The target is a RING-type E3 ubiquitin transferase from Maleae.

Target sequence, possibly a single domain: MEAVSDRQVVGYHCESKQAEVFEPDNELPWTQFLLGVDARILTSQPALHSEDDDDSLPVEETYFDELELDLLMDEDKSRAALAEALVSSLHVPPQICHSVVDKIVQDFLVAETDSRPYSDRMLVHMPVSIVVLVDEFGGLDTDDPKFVPASKSSIEKLERVRVEVSADCSICMEEMEVGSEAIPMPCSRSHLYHDDCILEWLKKSRVCPLCRFAMPPEIITTQN

Starting minibinder sequence: SLRRYIEVSAEFAGNHRVVAMYLVHYGIHDLTPEEIEELIEIAEEKGAEKIAKLLRMQLREQQ

Predicted complex (target, then binder):
């Protein structure tokens, strides 16, 4: 691939599975944390004929890598190593790499906390699954709002409301119960989501899931 | 095409969140109600109930 701007991410999801704790085969000086990262990259190719577009199945590529993390000793180095492995070993598009790293680090911190009862000299393995849909139509140099995160300050300013009429969250497709808290997007009170659903969505895309409204973007300076 | 993407996504179990982001990319809010109804039929044919539910929510937004 000679032109990085020829591929556009059109969707992605990163999910960590429950960490498993093992006794190591060899004595460890401290508890070791390993990530098992599985990446599935689906690439949608344009049809060769504009009138018939159902001949092309997405091409699926799968990658796996196992990574050691030591976030407690040096978070910046661990984030950099993870980012490099995502791009070079797992072929995760650079445009979403920052968001994927943030998600994995967040999930790792939860898993580290949950492993404390096992405390000393154990091996902790956290499986991570990444799914990415890529489209070969678009470029990366547009002001396309789809996969630019919303700014952290705009996310923090979102207000919670109490659900008065049962409604479905269009992110998870599950019901928001009457009396629970949810977050409406600023565009419309009826564009309502579970708080965890919309907060995670906005870390990936500043665009409302139901309309064209876009939150202010997170300004991310990317080096090559 | 979007139709083929829904079919593949249904076989790609558990990935309705990825499909939701894909639909936003294609500008689902630019689709006519008739086009959305066609996509609902495809999703139902493939047994993709969560995708069909999302499309029905989108259809209600346009009405």

All structures and outcomes below come from computed predictions, and none from measurement.

## Variant 1: Y5R

The Y5R mutant is classified as affinity-neutral by prediction. In binder helix 1, Tyr5 lies against target Ser44 and Leu133, whereas arginine forms a salt bridge with target Asp135. Elsewhere, binder Asp30 loses its salt bridge to target Arg212. Gains and losses may cancel, and the starting design remains the template.

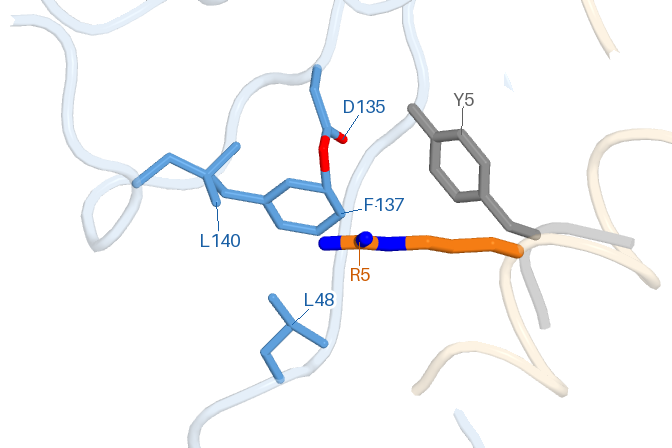
Y5R near target Leu48, Asp135 and Phe137, with the old binder overlaid on the new pose (old side chain gray, new orange, target residues blue). Here and below, any dashes link polar atoms that lie close in one sampled model; only those that persist from model to model count as bonds in the text.

## Variant 2: Y5F and M57Y

The sequence containing Y5F and M57Y is predicted to bind more loosely. Binder position 5 loses its hydroxyl, and a bulky ring replaces helix 4's Met57, which touched target Asp168 and Ser170. No reliable binding pose emerges, so contacts cannot explain the decline. Neither mutation is kept.

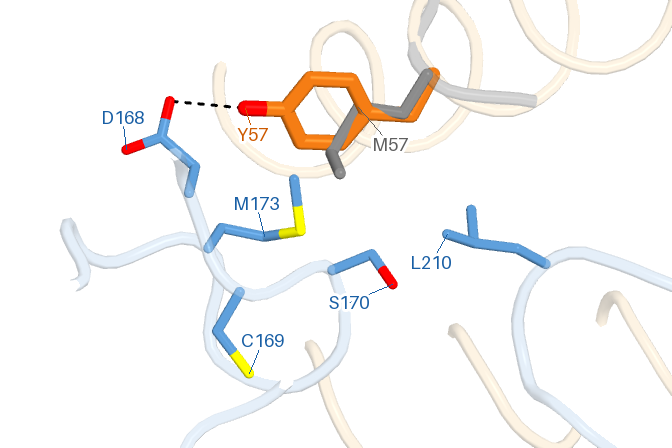
M57Y with target Asp168, Ser170 and Met173.

## Variant 3: E61A

When E61A is modeled, the complex is stabilized. Glu61, in binder helix 4, hydrogen-bonds to target His191 and touches Leu210; alanine only grazes that leucine. The benefit may come from removing a charge beside a hydrophobic residue, or from new contacts elsewhere, including binder Arg4 against target Pro58. E61A enters the template.

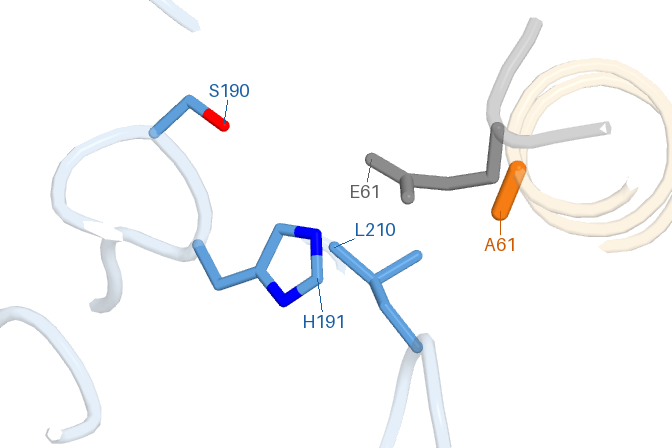
E61A with target Ser190, His191 and Leu210.

## Variant 4: V18I

The binder is altered by V18I, and its predicted grip loosens. At this helix 2 position, both side chains contact target Gly11, Tyr12, His13, Val131 and Leu133. The extra carbon finds no new partner and may crowd these strands, while binder Arg4 leaves target Leu57 and Pro58. Valine stays.

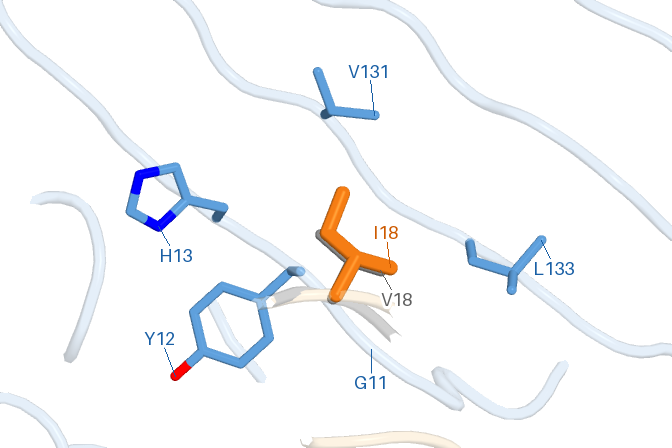
V18I with target Gly11, Tyr12, His13, Val131 and Leu133.

## Variant 5: K53A

Prediction classifies the K53A mutant as affinity-neutral. Binder helix 4 gives up a salt bridge to target Asp168 and a hydrogen bond to the Met173 backbone. The pose shifts, however, and binder His16 and Arg17 reach target Met173 and Ile171, respectively, which may compensate. The template keeps Lys53.

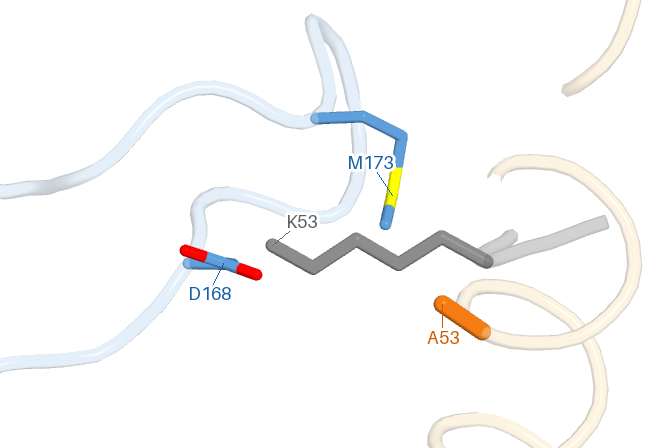
K53A with target Asp168 and Met173.

## Variant 6: H16I

The sequence containing H16I is predicted to bind more tightly. His16, in binder helix 2, touches target Cys172 and hydrogen-bonds to its backbone. Isoleucine forfeits that bond but rests against both Cys172 and Met173, suggesting that this sulfur-rich patch suits a hydrophobic partner. H16I joins E61A in the template.

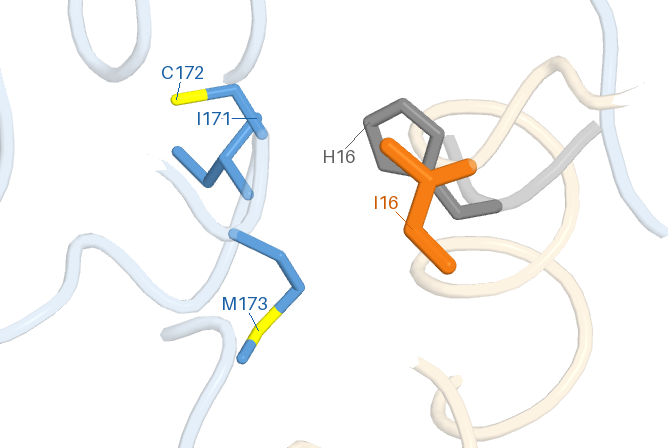
H16I with target Ile171, Cys172 and Met173.

## Variant 7: V18G

When V18G is modeled, the complex is destabilized. Binder Val18 covers target Gly11, Tyr12 and His13, whereas glycine only brushes target Val10 in a shifted pose. Losing the side chain probably costs strand contact, and glycine's flexibility may also weaken helix 2. The mutation is dropped.

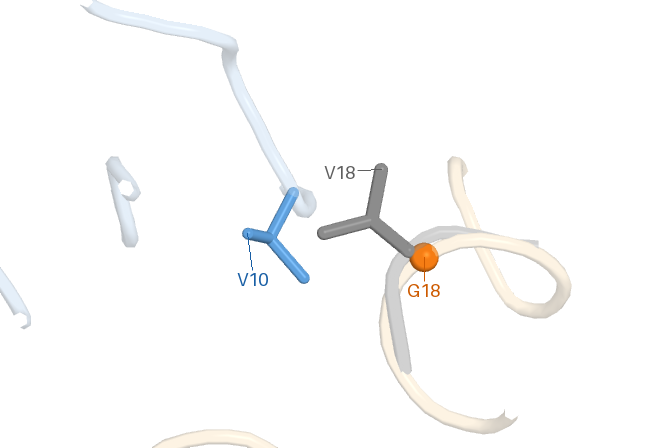
V18G near target Val10, with the old binder overlaid on the new pose.

## Variant 8: V18S and A20Q

The binder is altered by V18S and A20Q, both in helix 2, and its predicted grip tightens. Ser18 keeps valine's contact with target Gly11 and adds a hydrogen bond to the Tyr12 backbone. Binder Gln20 keeps alanine's contact with target Trp201 and reaches farther, hydrogen-bonding to target Ser170 and the Pro209 backbone.

Both polar side chains appear to satisfy exposed backbone groups, although their contributions cannot be separated. Both enter the template.

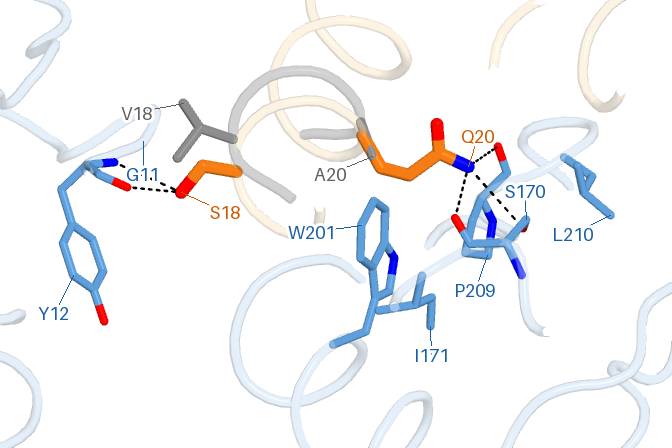
V18S and A20Q with target Gly11, Tyr12, Ser170, Trp201 and Pro209.

## Variant 9: I16A

The I16A mutant is classified as affinity-reducing by prediction. Binder position 16 still touches target Cys172 and Met173, so its partners alone do not explain the loss. Alanine presumably buries less of this patch than isoleucine, which is retained.

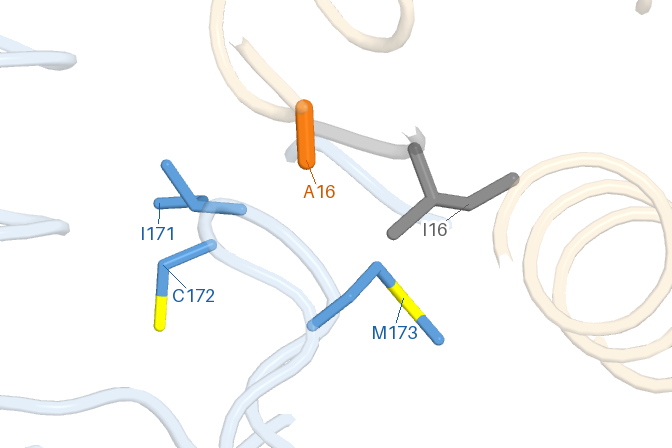
I16A with target Ile171, Cys172 and Met173.

## Variant 10: E11K and Y22V

The sequence containing E11K and Y22V is predicted to bind far more loosely. Glu11, in binder helix 1, forms a salt bridge with target Arg40 and touches Leu42; lysine finds no stable partner, possibly because of charge repulsion. In helix 2, Tyr22 spans target Val10, Pro46 and Leu133, while valine reaches only Val10. The pose shifts, and either loss could be responsible. Neither mutation is kept.

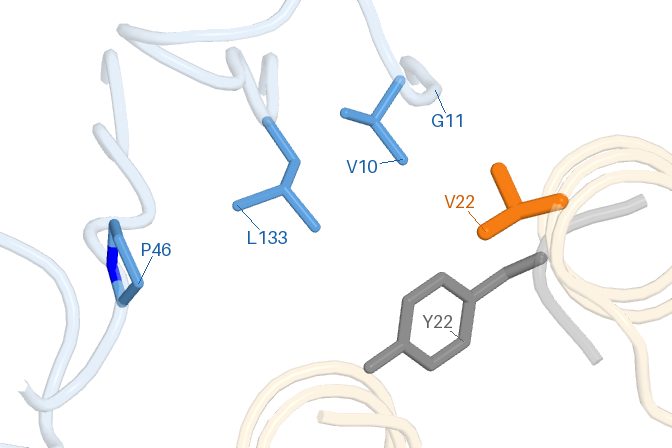
Y22V with target Val10, Pro46 and Leu133.

## Variant 11: Q20H and K50N

When Q20H and K50N are modeled, the complex is destabilized. Binder His20 preserves glutamine's hydrogen bonds to the backbones of target Ser170 and Pro209, but loses the bond to the Ser170 side chain. In helix 4, K50N exchanges a salt bridge with target Glu174 for marginal contact with Met173. Either polar loss may matter, and the template is unchanged.

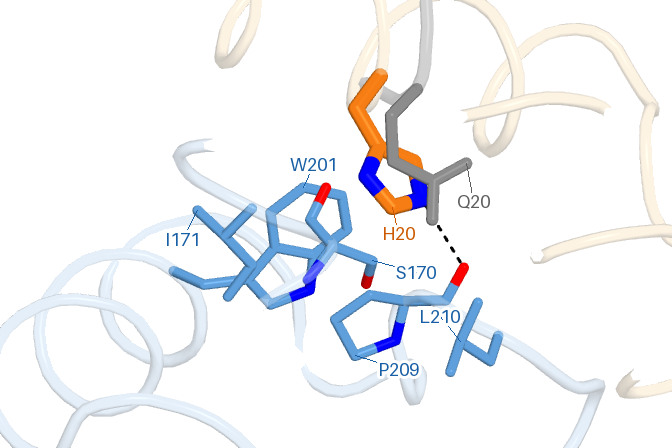
Q20H with target Ser170, Trp201 and Pro209.

## Variant 12: R4W and R17L

The binder is altered by R4W and R17L, and its predicted grip loosens greatly. In helix 1, position 4 keeps target Pro58 but trades Leu57 for Ser44 and Leu133. In helix 2, position 17 moves from target Ile171 to Trp201. The new hydrophobic contacts apparently fail to offset losses that include binder Asn15's hydrogen bond to the target Tyr12 backbone. Neither mutation can be singled out, and both arginines stay.

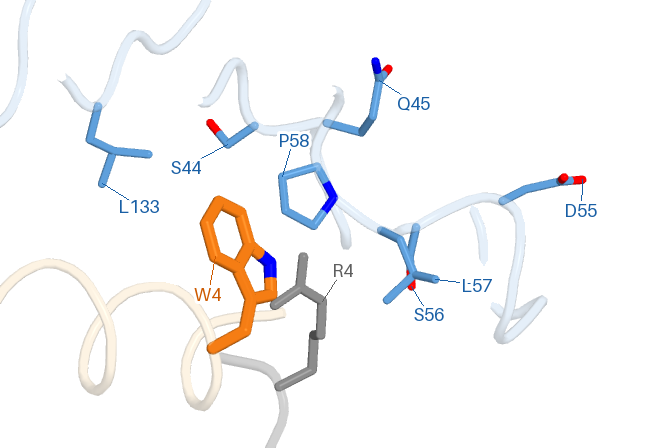
R4W with target Ser44, Leu57, Pro58 and Leu133.

## Variant 13: R17K

Prediction classifies the R17K mutant as affinity-reducing. Lysine preserves the charge and the contact with target Ile171, and adds Cys172, so local contacts do not explain the result. The cost may be indirect, since binder Glu11 loses its salt bridge to target Arg40. The template keeps Arg17.

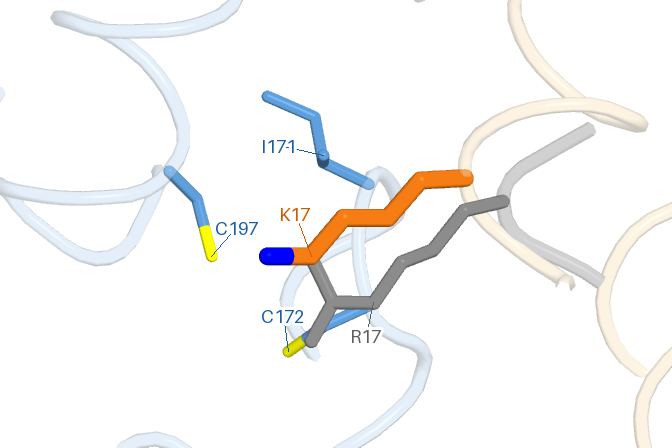
R17K with target Ile171, Cys172 and Cys197.

## Variant 14: M21L

The sequence containing M21L is predicted to bind more loosely. Met21, in binder helix 2, nestles among target Phe147, Trp201, Lys204 and Ser205, while leucine contacts only the aromatic residues. The branched side chain probably lacks methionine's reach and flexibility, and it is not adopted.

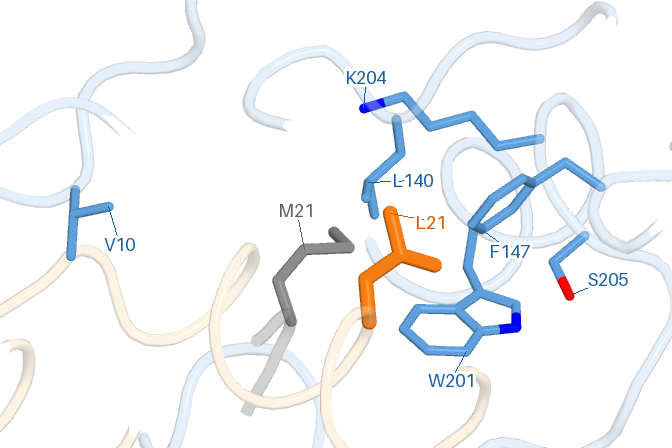
M21L with target Phe147, Trp201, Lys204 and Ser205.

## Variant 15: G14N

When G14N is modeled, the complex is destabilized. Gly14, in the binder loop before helix 2, scarcely meets target His13. Asparagine gains a backbone hydrogen bond with target Val10, but the pose shifts, breaking the bonds from binder Glu11 and Asn15 to target Arg40 and Tyr12. Glycine may permit a better-fitting loop shape, and it stays.

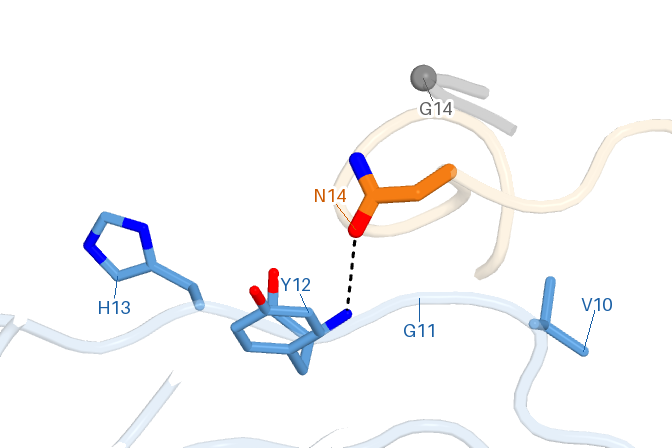
G14N with target Val10, Gly11, Tyr12 and His13.

## Variant 16: H25E

The binder is altered by H25E, and its predicted grip loosens greatly. His25, in helix 2, lies against target Lys146 and Phe147 and hydrogen-bonds to Ser205 and the Lys146 backbone. Glutamate stays beside Lys146 and Phe147 and adds target Phe137, but loses the Ser205 bond. Placing a carboxylate among aromatic rings is probably costly, and the salt bridge to target Arg40 also disappears. Histidine is retained.

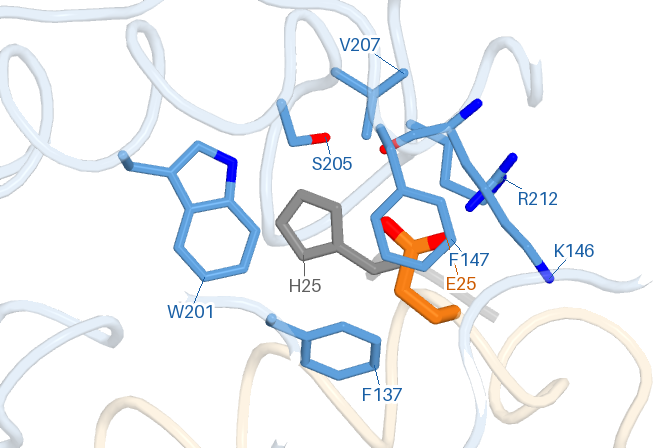
H25E with target Phe137, Lys146, Phe147 and Ser205.

## Variant 17: M21E

The M21E mutant is classified as affinity-reducing by prediction. Binder Glu21 forms a salt bridge with target Lys204 and touches Phe137 and Trp201, but loses methionine's contacts with Phe147 and Ser205. The ion pair seems not to repay the lost packing and the cost of shielding a charge from water. The template keeps Met21.

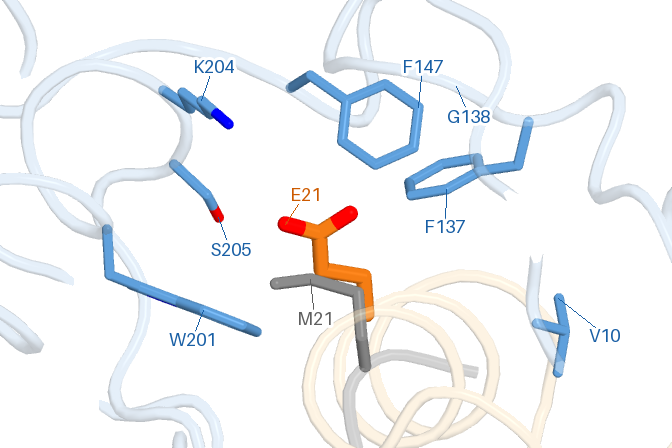
M21E with target Phe137, Phe147, Trp201 and Lys204.

## Final design and target preferences

The best design is variant 8, which carries H16I, V18S, A20Q and E61A. It is predicted to bind far better than the starting design, and its interface is modeled with confidence.

Final sequence: SLRRYIEVSAEFAGNIRSVQMYLVHYGIHDLTPEEIEELIEIAEEKGAEKIAKLLRMQLRAQQ

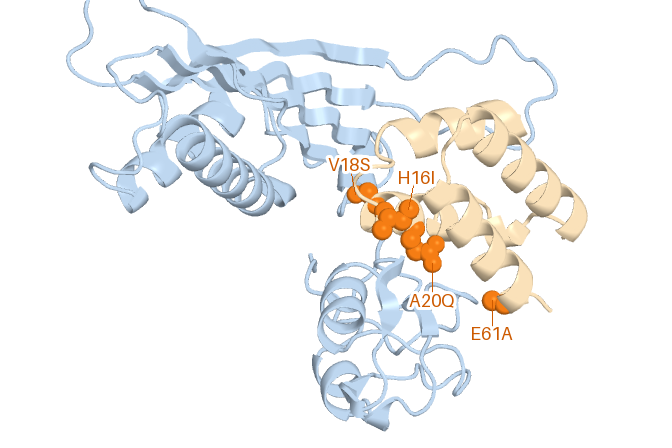
The final complex, with the target pale blue, the binder pale orange and the side chains that differ from the start as orange spheres.

The predictions favor a binder whose helix 2 connects the target's Val10–His13 strand with the surfaces around Cys172 and Trp201. Binder position 16 suits a substantial hydrophobic side chain, position 21 a long, flexible, uncharged one, and position 25 a histidine that both packs and hydrogen-bonds. Arginine is preferred to lysine at 17. A small serine at 18 and a longer glutamine at 20 are favored as a pair, each bonding to the target's backbone.

On the flanks, the predictions favor glycine at binder position 14 and alanine over glutamate at 61. Binder Glu11 and Lys50, which pair with target Arg40 and Glu174, and the broad ring of binder Tyr22 also appear useful, although each is changed only alongside another mutation. Binder positions 5 and 53 tolerate arginine and alanine, respectively.

The models argue against glutamate at binder positions 21 and 25, leucine at 21, alanine at 16, and isoleucine or glycine at 18. A new local contact is not enough to improve predicted binding, since several variants gain one while losing more distant bonds, often those to target Arg40 and Tyr12.